A protein surface that mixes greasy side chains with charged ones sets a binder two tasks at once: to cover the nonpolar patches and to give a partner to the polar groups it buries. The site here, on an mRNA interferase from Clostridia, was such a surface, built largely of strands and loops.

Target sequence: MYKKRPYKVRQGEIYYVDFPESRGSVQKGIRPVIIIQNNRLNRNSTTFVCALITSQIKRLDLHEHVLLPEMKGLPKRSMVMAEQQATVALEQLIDYRGRVDWEIFKKINSAVRICEKTKKEQY

The binder was a nanobody, numbered sequentially along its chain.

Starting sequence: DVQLVESGGGLVQAGGSLGLSCAASGTISKIYTMGWYRQAPGKQREMVATSLSDGRLLYADSAKGRFTISRDNAKNTVYLQMNSLKPEDTAVYYCNYVDIPDLGVPRRYWGQGTQVTVSS

This is the structural model for those sequences.
Amino acid sequence: MYKKRPYKVRQGEIYYVDFPESRGSVQKGIRPVIIIQNNRLNRNSTTFVCALITSQIKRLDLHEHVLLPEMKGLPKRSMVMAEQQATVALEQLIDYRGRVDWEIFKKINSAVRICEKTKKEQY
Amino acid sequence: DVQLVESGGGLVQAGGSLGLSCAASGTISKIYTMGWYRQAPGKQREMVATSLSDGRLLYADSAKGRFTISRDNAKNTVYLQMNSLKPEDTAVYYCNYVDIPDLGVPRRYWGQGTQVTVSS
Repeated sequence: MYKKRPYKVRQGEIYYVDFPESRGSVQKGIRPVIIIQNNRLNRNSTTFVCALITSQIKRLDLHEHVLLPEMKGLPKRSMVMAEQQATVALEQLIDYRGRVDWEIFKKINSAVRICEKTKKEQY
Repeated sequence: DVQLVESGGGLVQAGGSLGLSCAASGTISKIYTMGWYRQAPGKQREMVATSLSDGRLLYADSAKGRFTISRDNAKNTVYLQMNSLKPEDTAVYYCNYVDIPDLGVPRRYWGQGTQVTVSS
């Protein structure tokens, strides 16, 4: 019996993910996401922090929204919503759609930090 | 449209083995995912194993080491070999197909299900 090669989920990868209906969930159905969890955690985890992607392009003035470049894995014009994060399990991954390049991921990373940033006087 | 034909279910004693088969036909997309889900009485349907379009294989923890999913792309057929079966594997097993179109949104299709019963 041979061992299967470990499945590797990497930061910046885009997947279609199945969000089953559950009480309190705001996402239903198969939706694209981008993995924002870093690769050290990805290597050691069966769950992955991600941000949702939408083709409903609204509020590009918000710093937490990042327009994605055209890519064959996402046929519609799409944007990342860094404020809409989820933790997904390996079994929720439906299909791999591609990986953004470093320049684009830097923008997504900055958008994520904006969502978490605060100052003492605003805390 | 996509039609799924499942086969291979039945009654088996604990420790035994079964092989499931599911063939997809109709308008088959260039890129698709196939897999197996199951639902026991009173429980929610759960993923057992999935073969992604790029060849990556996903297994639920309950299936690892005992079940093997495989896929024949020429026949648009997915298989599930189930070994070391336990009474808790008793469920209706559903073939699942998700088309990944070039344009539009993915669509999920289900088979009618096949009963697997594992007696002690």

Nothing was measured: all structures were computed, and each swap's effect was inferred from how favorable the modelled interface appeared. At the outset, the binder's CDR1 and CDR2 met the target's Leu90 to Asp95 stretch, CDR2 also reached target Tyr7 and Tyr15, and CDR3 lay across target Tyr16, Asp18 and Ile30. This design was the first running best.

Once I31M and L52K were made, the predicted interaction was roughly preserved. In CDR1, Ile31 had only grazed target Asp95 and Arg97, and Met31 found no steady partner. In CDR2, Leu52 had rested on target Ile94, whereas Lys52 brushed Glu91 and Leu93. The nanobody sat differently, so the tie said little about lysine's fit in the original site. Neither swap was kept.

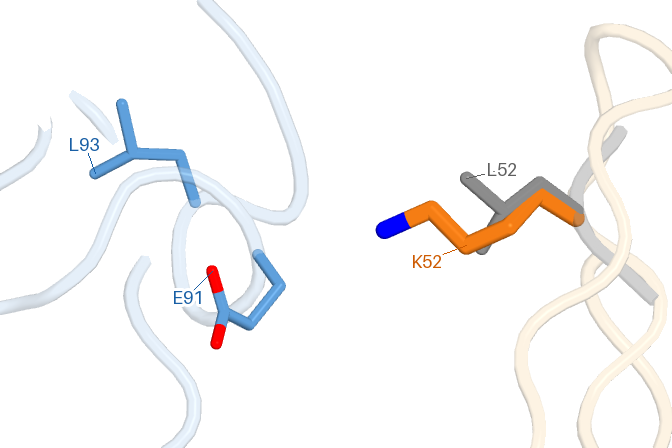
L52K near target Glu91 and Leu93, with the old binder laid onto the new pose, the old side chain gray, the new one orange and target residues blue. Here and below, any dashes link polar atoms that lie close in one sampled model; the discussion ignores those that don't recur across predictions.

After L58P in CDR2, the computed affinity was about the same. Leu58 had lain against target Tyr7, Leu90 and Leu93, while proline met Glu91 in a shifted pose. Hydrogen bonds from binder Ser53 and Arg56 to target Asp95 and Tyr15 were lost, and the contacts did not explain the tie. Leucine stayed.

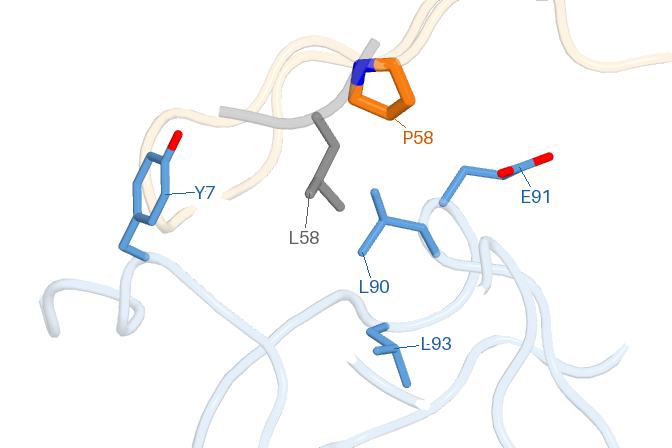
L58P with target Tyr7, Leu90, Glu91 and Leu93.

The P106A variant was set against the running best, and its predicted binding was inferior. Pro106 in CDR3 had nestled against target Tyr16 and Ile30, and with alanine no reliable placement emerged. The ring probably supplied both nonpolar surface and loop stiffness.

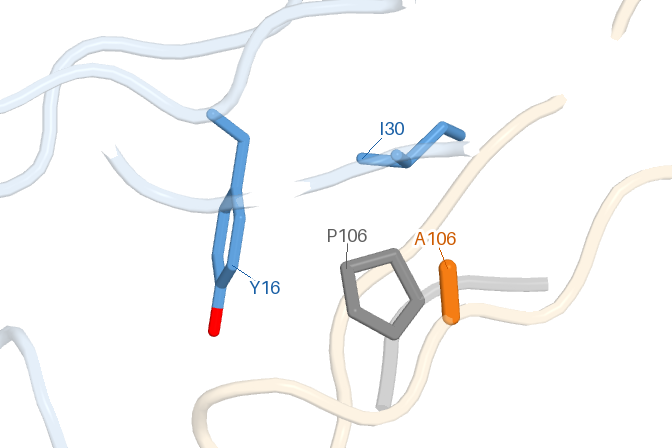
P106A laid onto the earlier pose, with target Tyr16 and Ile30.

With S53A and R56T in CDR2, the binder was expected to underperform the running best. Ser53 had hydrogen-bonded to target Asp95, and Arg56 to Tyr7 and Tyr15. The variant's position was uncertain. Alanine lacks a hydroxyl and threonine lacks arginine's reach, so either could have been responsible.

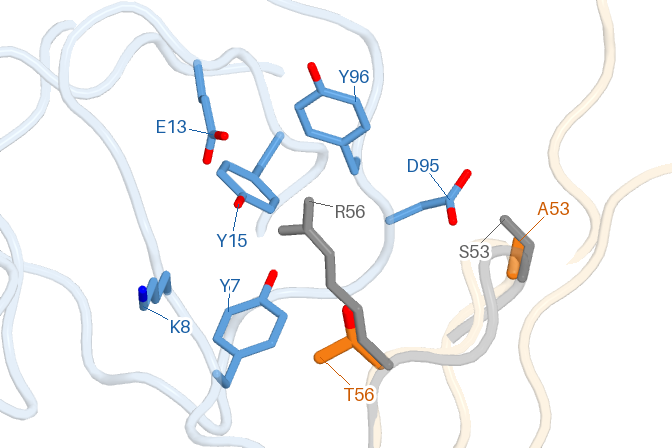
S53A and R56T laid onto the earlier pose, with target Tyr7, Tyr15 and Asp95.

Once L58I was made, the modelled interaction was strengthened. Isoleucine kept leucine's contacts with target Leu90 and Leu93 but left Tyr7, and binder Tyr59 left target Lys4. Nothing in these contacts explained the gain, though branching nearer the backbone may have suited the strand. This variant became the running best.

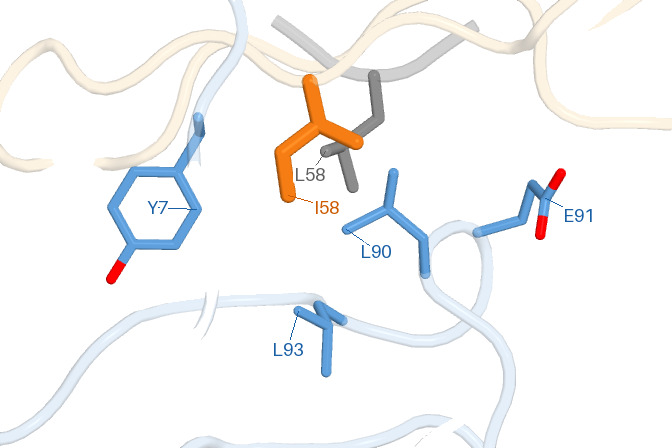
L58I with target Tyr7, Leu90 and Leu93.

After L57T and I100Q, the predicted affinity was far lower. Leu57 in CDR2 had leaned on target Lys4, and Ile100 in CDR3 on Tyr16 and Asp95. No dependable complex was obtained. Both swaps made a greasy contact polar, and their costs could not be separated.

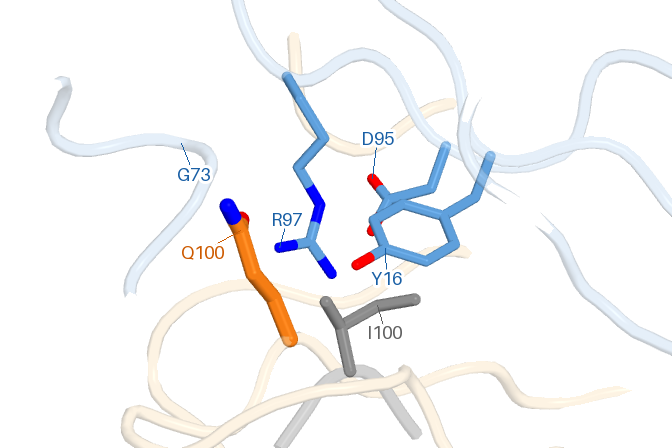
I100Q with target Tyr16, Asp95 and Arg97.

The variant carrying R56K and D102G proved far inferior in computed binding. In the running best, Arg56 formed a salt bridge with target Glu13, hydrogen-bonded to Tyr7 and lay against Tyr7 and Tyr96; Asp102 merely skimmed target Pro75. The variant could not be placed with confidence. Lysine keeps the charge but lacks the flat guanidinium group that suits aromatic neighbors, although glycine could also have loosened CDR3.

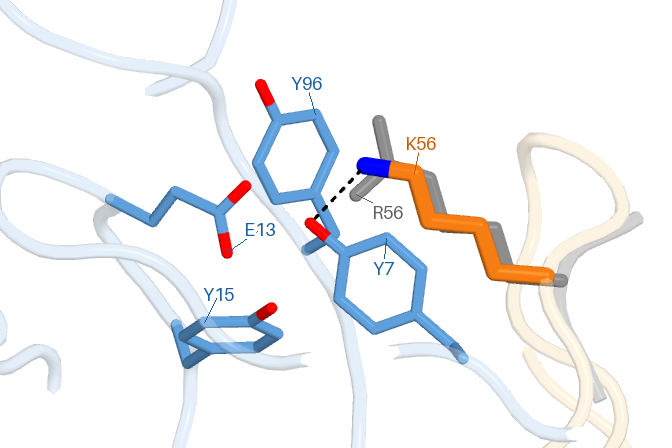
R56K with target Tyr7, Glu13, Tyr15 and Tyr96.

As long as I58E and Y59R were included, the binder was predicted to trail the running best badly. Ile58 had covered target Leu90 and Leu93, with Tyr59 just reaching Leu90. The new pair yielded no trustworthy pose. Charges beside leucines would lose water without gaining partners, a plausible cost of either swap.

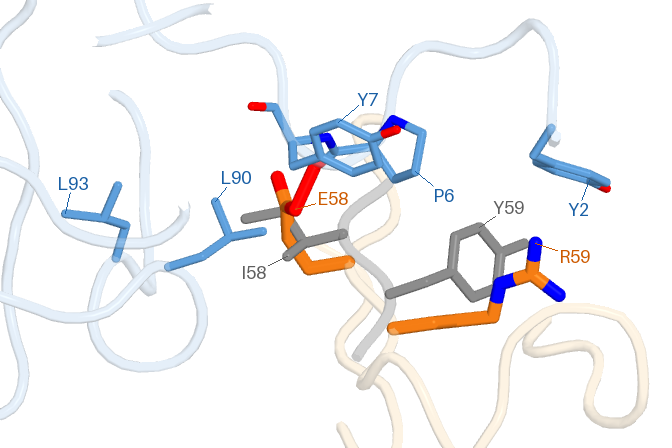
I58E and Y59R with target Tyr7, Leu90 and Leu93.

Once T33R was made in CDR1, the modelled interaction was severely undermined. Thr33 had hydrogen-bonded to target Asp95 and the backbone of Ile94, while the arginine variant found no settled position. An arginine near an aspartate looks attractive, but this close approach probably left no room for it.

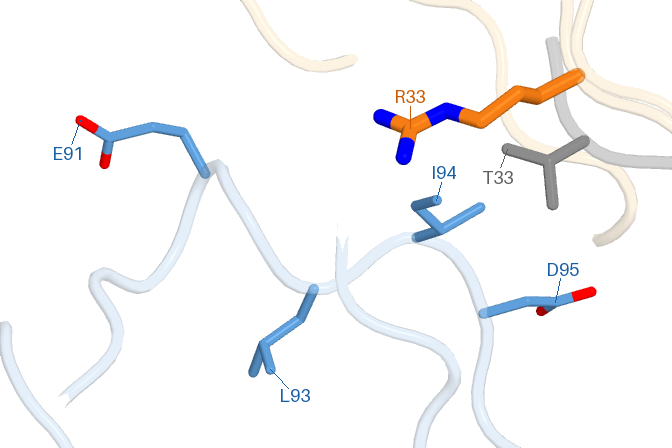
T33R with target Leu93, Ile94 and Asp95.

After I100P, the expected affinity was much lower. Isoleucine had pressed on target Tyr16 and Asp95, and proline gave no credible arrangement. Its short ring may have failed to reach them or bent CDR3 away.

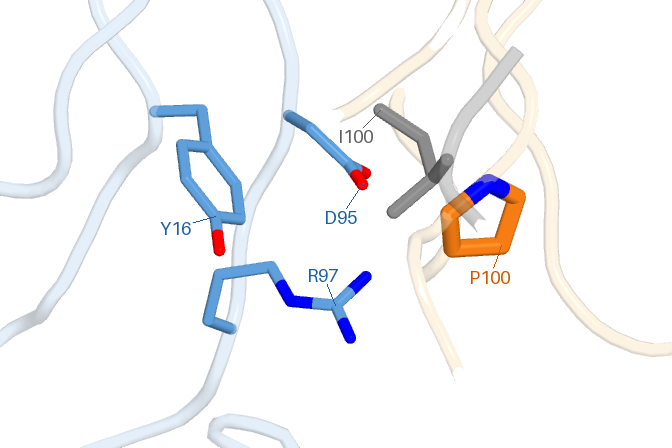
I100P with target Tyr16, Asp95 and Arg97.

The L52H variant was compared with the running best, and its predicted binding was far inferior. Leu52 had sat against target Ile94 and Asp95, but with histidine the docking was unresolved. A rigid, polar ring may have been unable to adapt to that space.

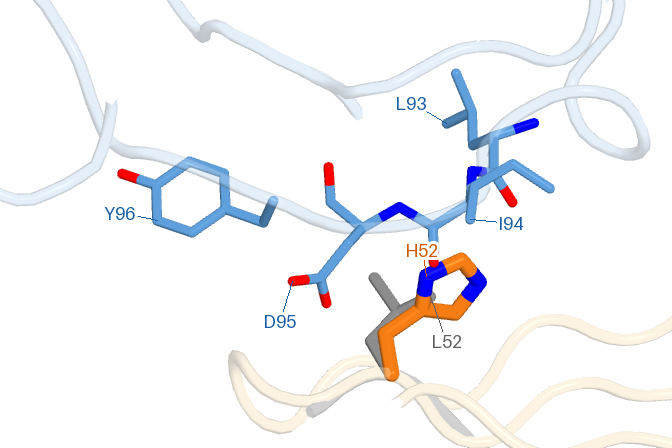
L52H laid onto the earlier pose, with target Leu93, Ile94, Asp95 and Tyr96.

With I58Y included, the binder was expected to fall behind the running best. Isoleucine had engaged both target Leu90 and Leu93, whereas tyrosine only skirted Leu90. Binder Arg56 also lost its hydrogen bond to target Tyr7, suggesting that the larger ring disturbed its neighbors.

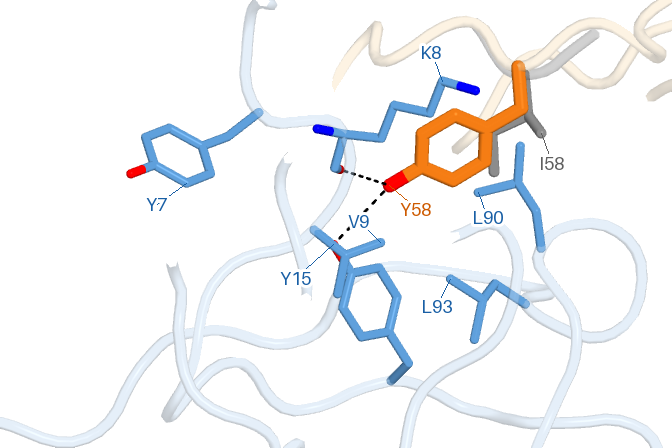
I58Y with target Tyr7, Tyr15, Leu90 and Leu93.

Once L52M was made, the predicted interaction was greatly strengthened. Methionine retained leucine's contacts with target Ile94 and Asp95 and added Tyr15, Leu93 and Tyr96, while binder Ile58 gave up Leu93. An unbranched, flexible, nonpolar chain apparently filled a recess that leucine had only entered. Lysine is flexible too, but its charge would be costly to bury there. Met52 joined Ile58 in the running best.

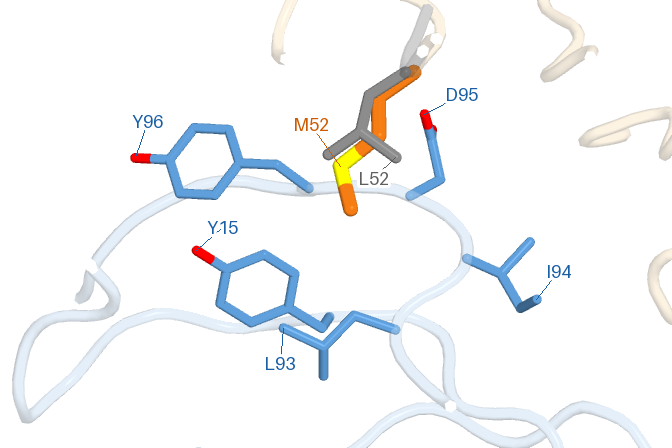
L52M with target Tyr15, Leu93, Ile94, Asp95 and Tyr96.

After I58F, the computed affinity was lower. Isoleucine by then rested on target Leu90; phenylalanine added Tyr7, Val9 and Tyr15, and binder Asp54 met target Tyr96. More contact did not mean a better design. Since tyrosine had also lost here, aromatic bulk seemed a poor fit, though the contacts did not show why.

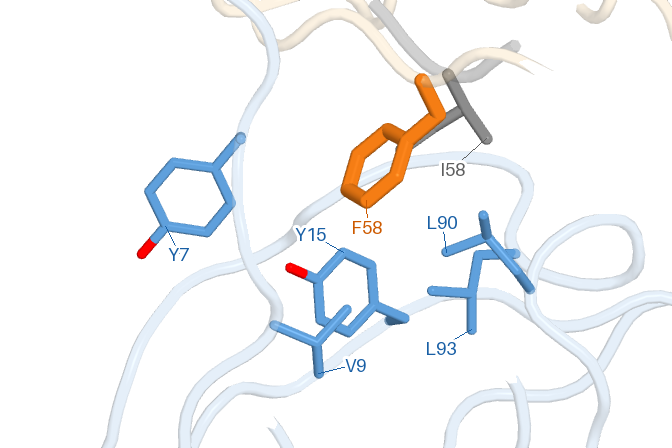
I58F with target Tyr7, Val9, Tyr15 and Leu90.

The variant with I31E and I100F was set against the running best, and its modelled binding was superior. Where Ile31 had scarcely met the target, Glu31 formed a salt bridge with Arg97. Phe100 kept isoleucine's contacts with target Tyr16 and Asp95 and spread onto Ile94 and Arg97. Binder Asp102 and Arg108 also settled against target Pro75 and Ile30, respectively. Charge pairing and broader packing could each have helped, and both swaps were carried forward.

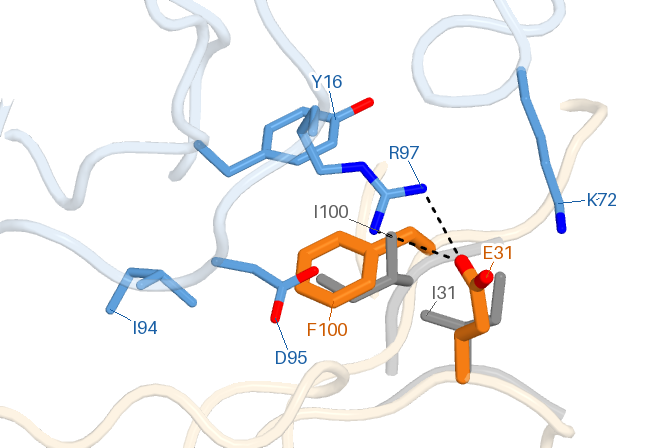
I31E and I100F with target Tyr16, Ile94, Asp95 and Arg97.

The overall best therefore carried I31E, L52M, L58I and I100F. Its interface was modelled with confidence, and it was predicted to bind far better than the starting design.

Final sequence: DVQLVESGGGLVQAGGSLGLSCAASGTISKEYTMGWYRQAPGKQREMVATSMSDGRLIYADSAKGRFTISRDNAKNTVYLQMNSLKPEDTAVYYCNYVDFPDLGVPRRYWGQGTQVTVSS

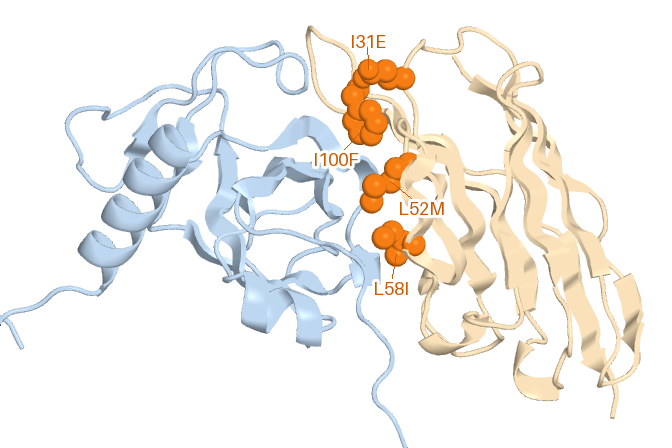
The final complex, with the target pale blue, the binder pale orange and side chains that differ from the start as orange spheres.

The predictions favored a binder that gripped the target's Leu93 to Arg97 stretch with both nonpolar and polar groups. At binder position 52 they favored flexible, nonpolar methionine, and at 58 a compact isoleucine beside target Leu90. Small, hydrogen-bonding Thr33 served target Ile94 and Asp95, and Pro106 covered target Tyr16 and Ile30. Glu31 facing target Arg97 and Phe100 over target Tyr16 were favored as a pair. Ser53, bonded to target Asp95, and Arg56, between target Glu13 and nearby tyrosines, seemed worth keeping, though neither was changed alone. The predictions argued against arginine at 33, histidine at 52, aromatic rings at 58, proline at 100 and alanine at 106 and, less certainly, against polar or charged replacements for the greasy contacts at 57, 58 and 100.